# A nanobody against a GST N-terminal domain protein, substitution by substitution

Our target was a GST N-terminal domain-containing protein from Gammaproteobacteria: MKLYFSKGACSLGVRILINELGLDVEYESVNLRSKTTEKGDNFLDINPKGAVPVLEITPEKRLTENVVILQYLADTHNAASLLPAVVKSLKEEQ

Our starting binder was a nanobody of 124 residues: QVQLQESGGGLVQTGGSLRLSCKASGRPVEILIAAWSRQAPGKQREFVASIFSRIGITYYSGSVKGRFTVSRDNAKETVYLQMNDLKPEDSAVYYCAALVRFLDTPTGETDTYWGRGTQVTVSS

Predicted complex (target, then binder):
Amino acid sequence: MKLYFSKGACSLGVRILINELGLDVEYESVNLRSKTTEKGDNFLDINPKGAVPVLEITPEKRLTENVVILQYLADTHNAASLLPAVVKSLKEEQ
Amino acid sequence: QVQLQESGGGLVQTGGSLRLSCKASGRPVEILIAAWSRQAPGKQREFVASIFSRIGITYYSGSVKGRFTVSRDNAKETVYLQMNDLKPEDSAVYYCAALVRFLDTPTGETDTYWGRGTQVTVSS
């Protein structure tokens, strides 16, 4: 899996959950002003809304929005029953 | 099977302190994420505090921030909730829930468990 993120943007909750679950995720940073990735790709080809985070499960399956990505990770790791506490925690502290 | 057991509840005076414990037992596990919630009679269950054990980050509801501290032991089998400056409004059944990783499987599978709750009563 790959996560598109921007330094200082609201992707911290997704990165925290990835680290806690010990998932092997490749990170690619995005410059939100230029809409380019660290590899030089046009980020608007990846997400036309130009927003991070984006979780690429496969090149053909990409999830956008913090809450959608958190829900996916929680569902796939039997953590869904904790998700209300996790989401609330991240909103209240970030 | 894994069981979460809360302990440390009881009756305490306003301004007092209690420490709750939540221990995972039954199989070798590592607690990854734990959350404390509480439910008073006639109210919905509400979030209290959480800990992301691997990175050591903690979160608190606004009603308990500055008074409560969540922590875990070095063995990652027990999570604590230190409750200071207790108020009658803190009276509730306190529940622990945890996402654990099994240490006795080659894949390190995860699952979620809930405790039975422990009563905290704060008298005026």

Residues are numbered sequentially along each chain, without an antibody numbering scheme. Every structure, and every judgment of whether binding rose, fell or held, was computed rather than measured.

Let's begin with the site, which was mostly helical. The binder's CDR2 lay across target I16 and E20 and reached the helix bearing V86, S89, L90 and E93. Binder framework residue F47 leaned on that same helix, while CDR3 met the target between H77 and L82. Each trial started from the best design so far, which I'll call the working design.

## Trial 1: Y59N

In CDR2, Y59 rested against target S89, L90 and E93. Y59N appeared detrimental to predicted binding and was dropped. The variant could not be placed reliably on the target. Small, polar asparagine probably could not cover the helix as the ring had.

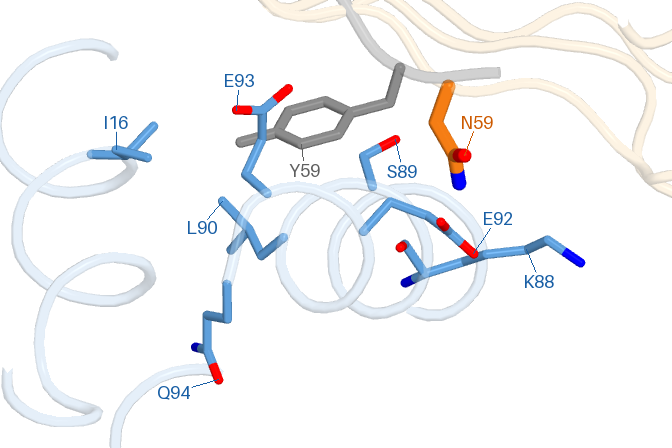
Y59N near target S89, L90 and E93, with the old side chain gray, the new one orange and target residues blue. Only one of the repeated predictions is pictured each time, with dashes for its possible hydrogen bonds; the discussion ignores those that don't recur across predictions.

## Trial 2: D111N

In CDR3, D111 only grazed target N78. D111N, when placed in the working design, shifted predicted binding favorably and was carried forward. The new asparagine settled against N78, perhaps because a neutral amide is easier to shield from water than a carboxylate.

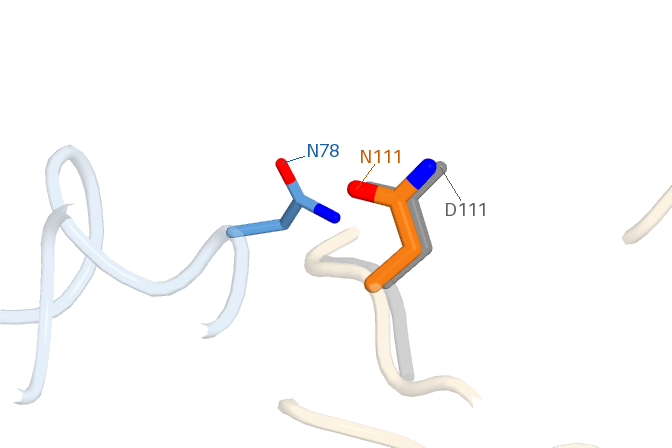
D111N beside target N78.

## Trial 3: A35V, Y59H, T112Y

A35 in CDR1 brushed target L82 and A85, Y59 touched target S89 and E93, and T112 in CDR3 hydrogen-bonded to the target's N78 backbone. Binding-wise, the A35V, Y59H and T112Y variant was predicted to be badly impaired, and it was discarded. No dependable complex emerged. Tyrosine may have crowded the bonds to N78, though no substitution was isolated.

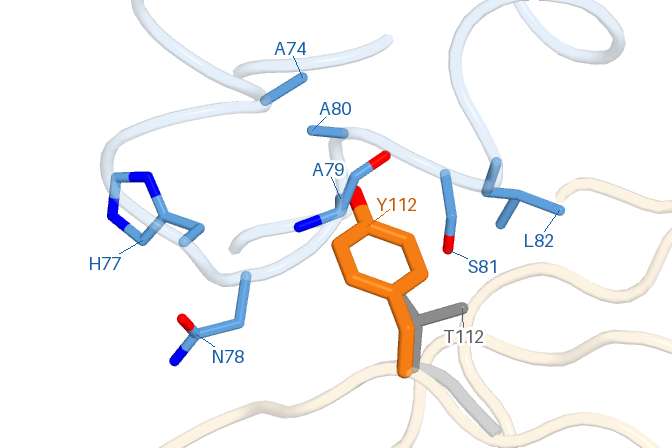
T112Y overlaid on the earlier pose, near target H77, N78 and L82.

## Trial 4: F52V, Y59F, L99I

F52 in CDR2 spanned target I16, E20, V86 and S89. Y59 met target S89 and E93, and L99 in CDR3 met target A79. Once F52V, Y59F and L99I were introduced, the modelled interaction weakened sharply, so none was kept. The binder's placement became uncertain. Losing the F52 ring plausibly left a hollow between two target helices, but the other changes could have contributed.

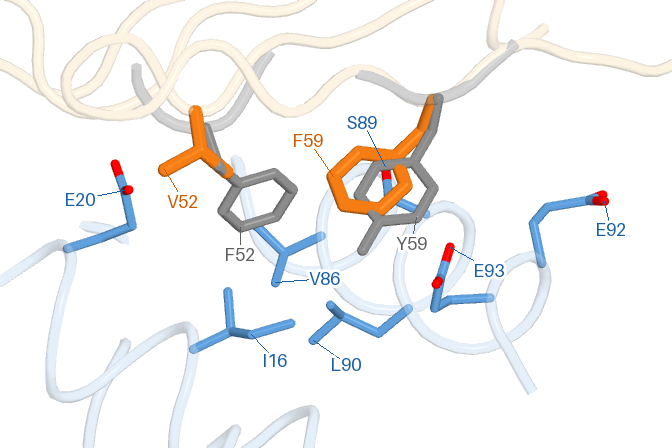
Y59F and F52V overlaid on the earlier pose, near target I16, V86 and S89.

## Trial 5: F52H, I55W, Y59H

Alongside the rings of F52 and Y59, binder I55 touched target I16 and bonded to E20 through its backbone. Adding F52H, I55W and Y59H was predicted to make binding much weaker, and the working design stood. Without a trustworthy pose, we can only suspect that the histidines were too polar or the tryptophan too bulky.

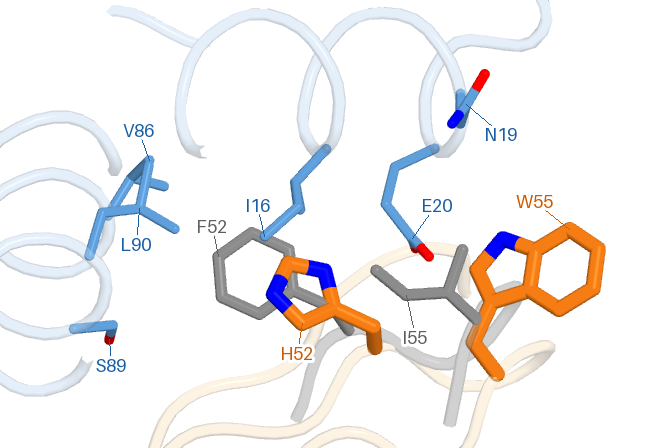
F52H and I55W overlaid on the earlier pose, near target I16, N19 and E20.

## Trial 6: L32H, I33M, A97F

In CDR1, L32 skimmed target E20 and I33 pressed against E20 and L82. A97 in CDR3 scarcely reached target L82. Together, L32H, I33M and A97F appeared highly detrimental to computed binding and were rejected. No clear arrangement was found. Phenylalanine may have needed more room than the alanine site offered.

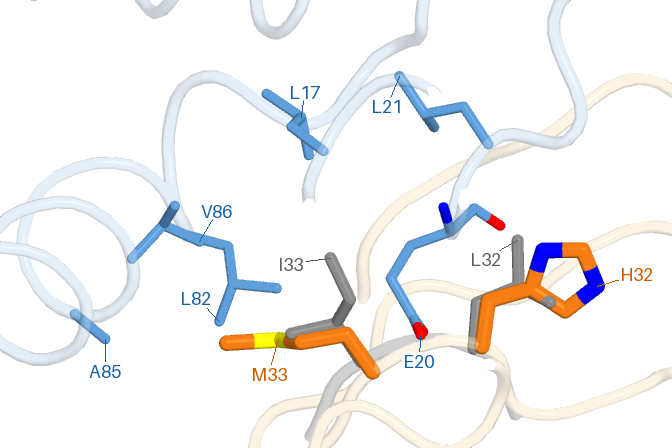
I33M and L32H overlaid on the earlier pose, near target E20 and L82.

## Trial 7: I57L

I57 in CDR2 now made only glancing contact with target I16. I57L, when placed in the working design, left predicted binding about where it was, so isoleucine stayed. Leucine sat more fully against I16, but the two similar hydrophobic side chains apparently served equally well.

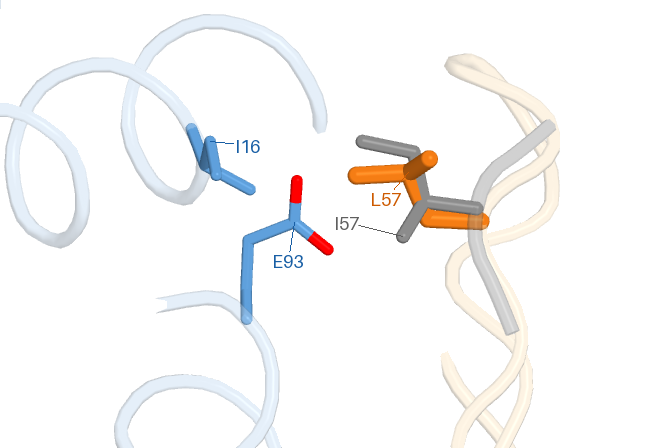
I57L with target I16 and E93.

## Trial 8: L99M

Binder L99 lay against target A79. Binding-wise, the L99M variant was severely impaired in the prediction, and leucine was retained. Notice that this one conservative change left the complex unresolved. Leucine's branched shape may have supplied a fit that flexible methionine could not.

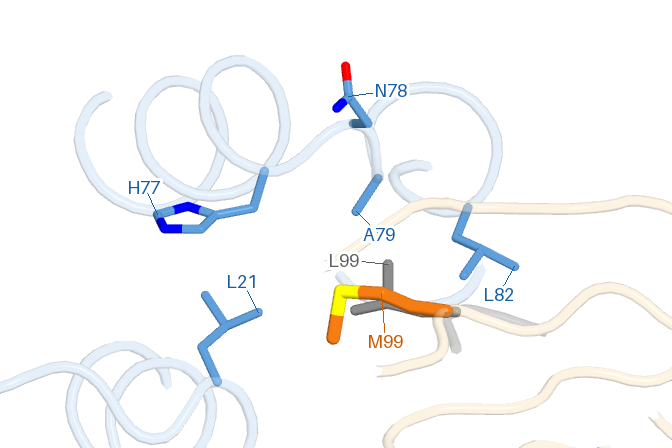
L99M near target L21, A79 and L82.

## Trial 9: P28T, I55V, Y59F

P28 in CDR1 had no lasting target contact. I55 met target I16 and E20, and Y59 met target S89 and E93. Once P28T, I55V and Y59F were introduced, the modelled interaction strengthened, and all three were adopted.

V55 kept the backbone bond to target E20 and now nestled against N19 and E20. F59 added target L90 to its contacts, and binder I57 closed onto target I16. A ring without a hydroxyl may have suited L90 better, though the credit belongs to the set. Y59F therefore seems an unlikely sole cause of the loss in trial 4.

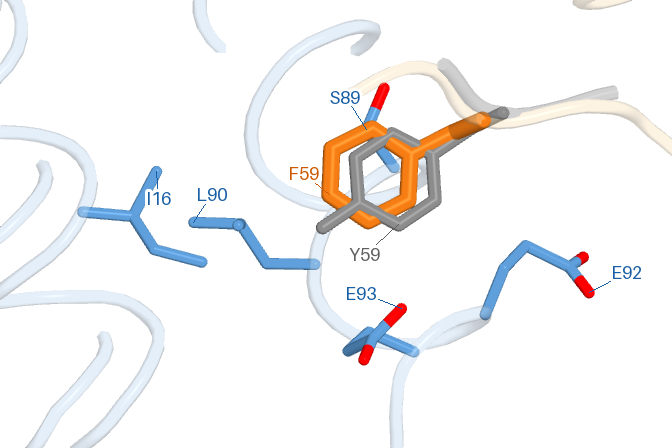
Y59F near target S89, L90 and E93.

## Trial 10: A35M, S50A, A97F

Binder A35 and A97 both lay just within reach of target L82, while S50 in CDR2 hydrogen-bonded to target S89. Adding A35M, S50A and A97F was expected to make binding far weaker, and they were set aside. No convincing pose remained. Alanine cannot make serine's side-chain bond, and the two larger residues may have crowded the target helix.

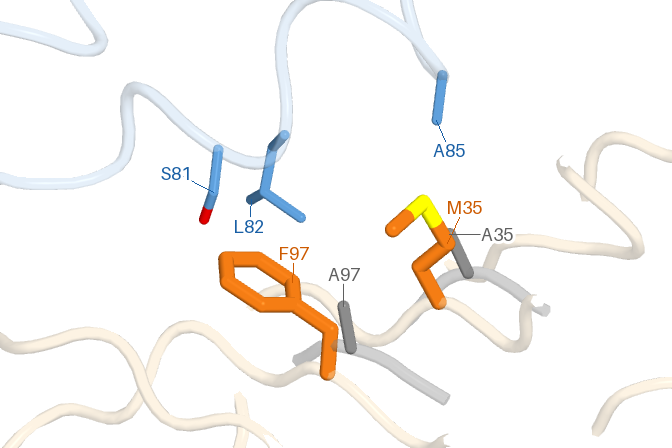
A35M and A97F near target S81, L82 and A85.

## Trial 11: S50T, F52I, F59M

Binder S50, F52 and F59 all converged on target S89, with the rings covering hydrophobic neighbors. S50T, F52I and F59M appeared strongly detrimental to predicted binding and were not kept. The docking was uncertain. Removing both rings likely cost broad, flat packing, although threonine's extra methyl could also have interfered.

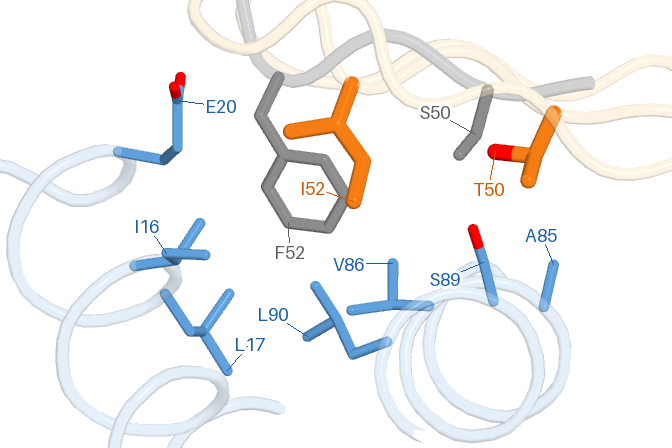
F52I and S50T near target E20, V86 and S89.

## Trial 12: V55A

Binder V55 touched target N19 and E20. V55A, when placed in the working design, left computed binding essentially level, and valine stayed. Alanine gave up that packing, while binder F47 and F59 lost target A85 and L90, respectively. The backbone bond to E20 survived, suggesting that it mattered more than the side chain.

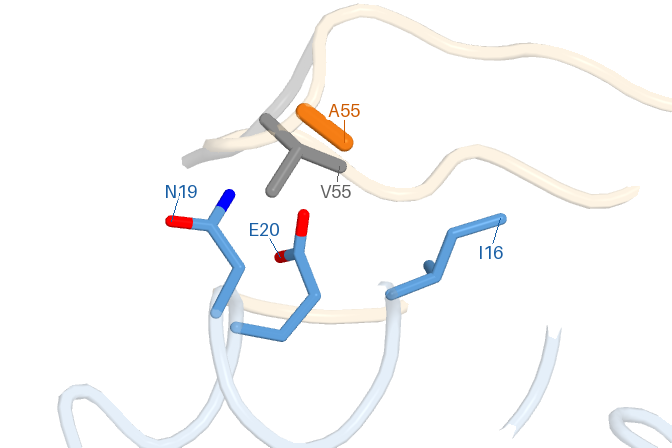
V55A with target I16, N19 and E20.

## Trial 13: I33A, S50I, R54Y

I33 contacted target E20 and L82, and S50 bonded to target S89. R54 in CDR2 lay against target E20 and gave it a backbone hydrogen bond. Binding-wise, the I33A, S50I and R54Y variant was predicted to be greatly impaired, and it went no further. It had no reliable placement. A cavity at position 33 or crowding at 50 could explain that.

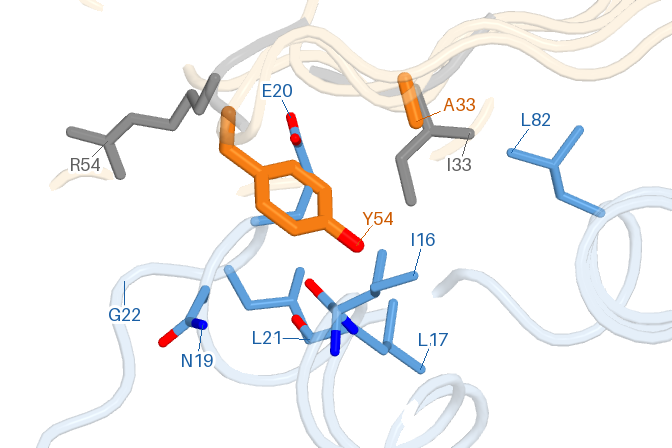
R54Y and I33A overlaid on the earlier pose, near target E20 and L82.

## Trial 14: I33E, S53P, V55I

Binder I33, S53 and V55 surrounded target E20, the latter two bonding through their backbones. Once I33E, S53P and V55I were introduced, the predicted interaction weakened greatly, and the set was dropped. No pose was credible. Proline lacks a backbone NH to donate, and glutamate could repel E20. Both seem likelier causes than isoleucine, which position 55 had held before.

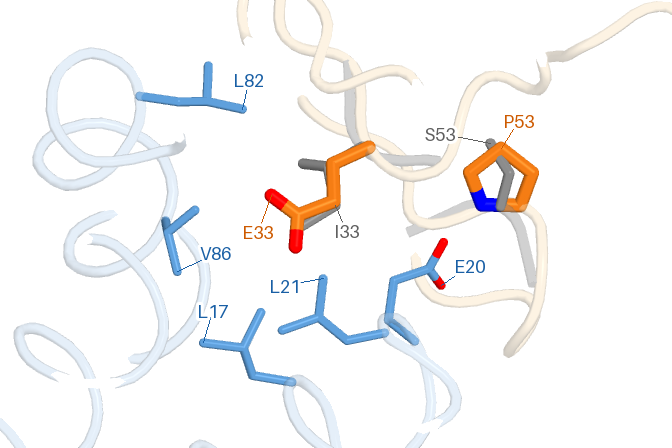
I33E and S53P overlaid on the earlier pose, near target E20 and L82.

## Trial 15: I57Y

Binder I57 rested on target I16. Adding I57Y was predicted to make binding little different, so the working design was unchanged. Tyrosine also rested on I16, which suggests that this position had room for varied shapes.

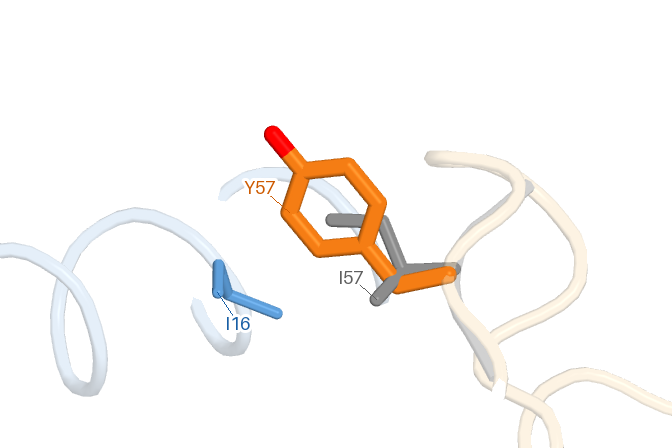
I57Y beside target I16.

## Trial 16: F52Y, F59H, T112S

The binder's F52 and F59 rings flanked target S89, and T112 bonded to the target's N78 backbone. F52Y, F59H and T112S appeared very detrimental to modelled binding and were discarded. The complex was poorly defined. Added polarity on the rings may have clashed with target V86 and L90, though serine's role was not separated out.

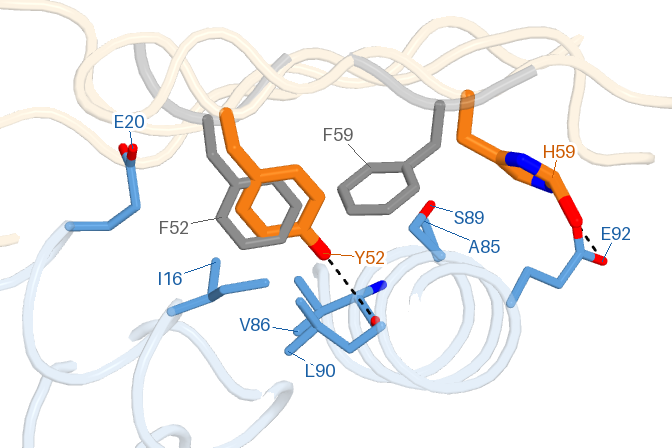
F52Y and F59H near target V86, S89 and L90.

## Trial 17: E30R, R54Q, I57L

E30 in CDR1 had no consistent target contact, R54 engaged target E20, and I57 touched target I16. E30R, R54Q and I57L, when placed in the working design, shifted predicted binding favorably, and all were kept.

R30 still had no steady partner, while Q54 and L57 preserved their predecessors' contacts. Target L90 passed from binder F59 to F52. These contacts do not clearly explain the gain, and I57L alone had been neutral in an earlier design.

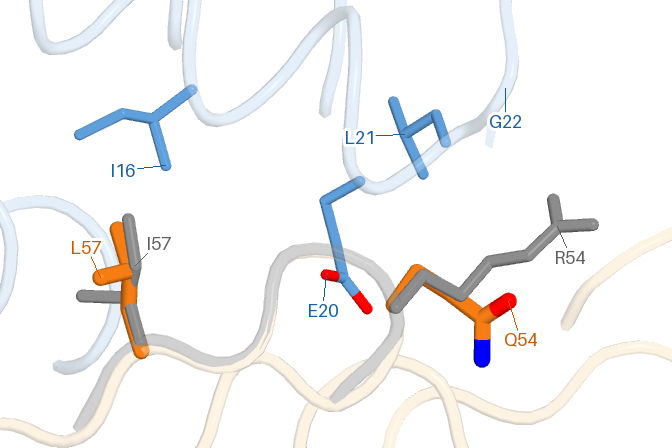
R54Q and I57L near target I16 and E20.

## Trial 18: S50M, F52E, T112K

S50 bonded to target S89, F52 covered the patch around target I16, V86 and L90, and T112 bonded to target N78. Binding-wise, the S50M, F52E and T112K variant was computed to be heavily impaired, and it was rejected. No settled pose appeared. Losing two hydroxyls and bringing an acid near target E20 could each have contributed.

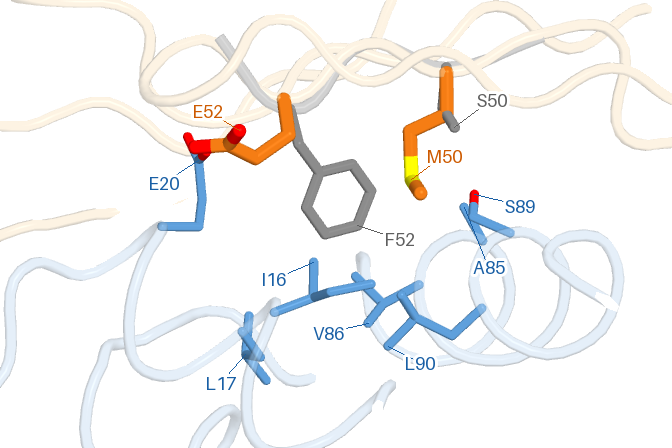
F52E and S50M overlaid on the earlier pose, near target E20, V86 and S89.

## Trial 19: I33R

Binder I33 sat against target E20 and L82. Once I33R was introduced, the modelled interaction weakened drastically, so isoleucine remained. The binder took a different pose, with R33 touching target Q71 and forming a salt bridge to D75. Despite the nearby acid E20, the original site probably could not house a long, charged side chain.

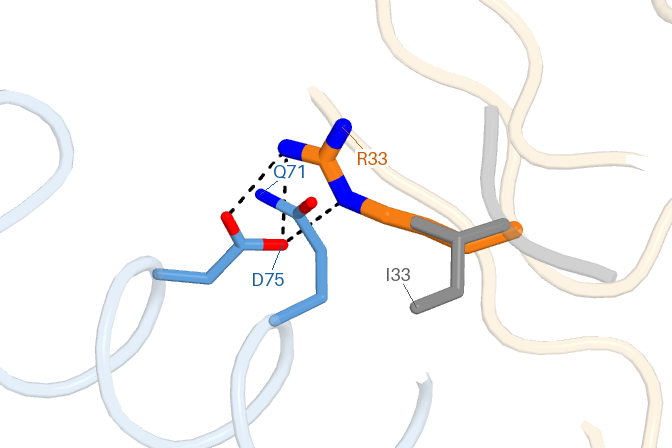
I33R with target Q71 and D75, the earlier binder overlaid on the new pose.

## The final design and what this target wants

The best design came from trial 17 and carried P28T, E30R, R54Q, I55V, I57L, Y59F and D111N: QVQLQESGGGLVQTGGSLRLSCKASGRTVRILIAAWSRQAPGKQREFVASIFSQVGLTFYSGSVKGRFTVSRDNAKETVYLQMNDLKPEDSAVYYCAALVRFLDTPTGETNTYWGRGTQVTVSS

Its predicted binding was far better than the starting design's, and its interface was modelled with confidence. It also showed hydrogen bonds from binder R101 to the target's L21 backbone and from framework W114 to target S81.

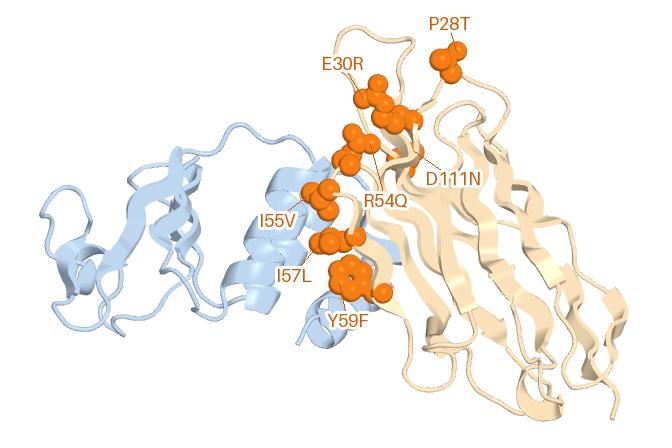
The final complex, with the target pale blue, the binder pale orange and side chains that differ from the start as orange spheres.

So what should we take away? The predictions favor nonpolar aromatic rings at binder positions 52 and 59, over target I16, V86, S89 and L90, with F47 alongside. They favor branched hydrophobic residues at I33 and L99, where single substitutions were very costly.

The favored designs also kept their hydrogen bonds: the backbone of binder residues 53 to 55 around target E20, small S50 against target S89, and T110 and T112 along target H77 and N78. Neutral asparagine was preferred to aspartate at binder position 111. There was latitude at 55, which accepted valine or alanine, and at 57, which accepted isoleucine, leucine or tyrosine.

The predictions argue against arginine at binder position 33, asparagine at 59 and methionine at 99. More tentatively, because these came in combinations, they discourage replacing S50, F52 or T112, enlarging A35 or A97, and putting proline into the loop that holds the target's E20.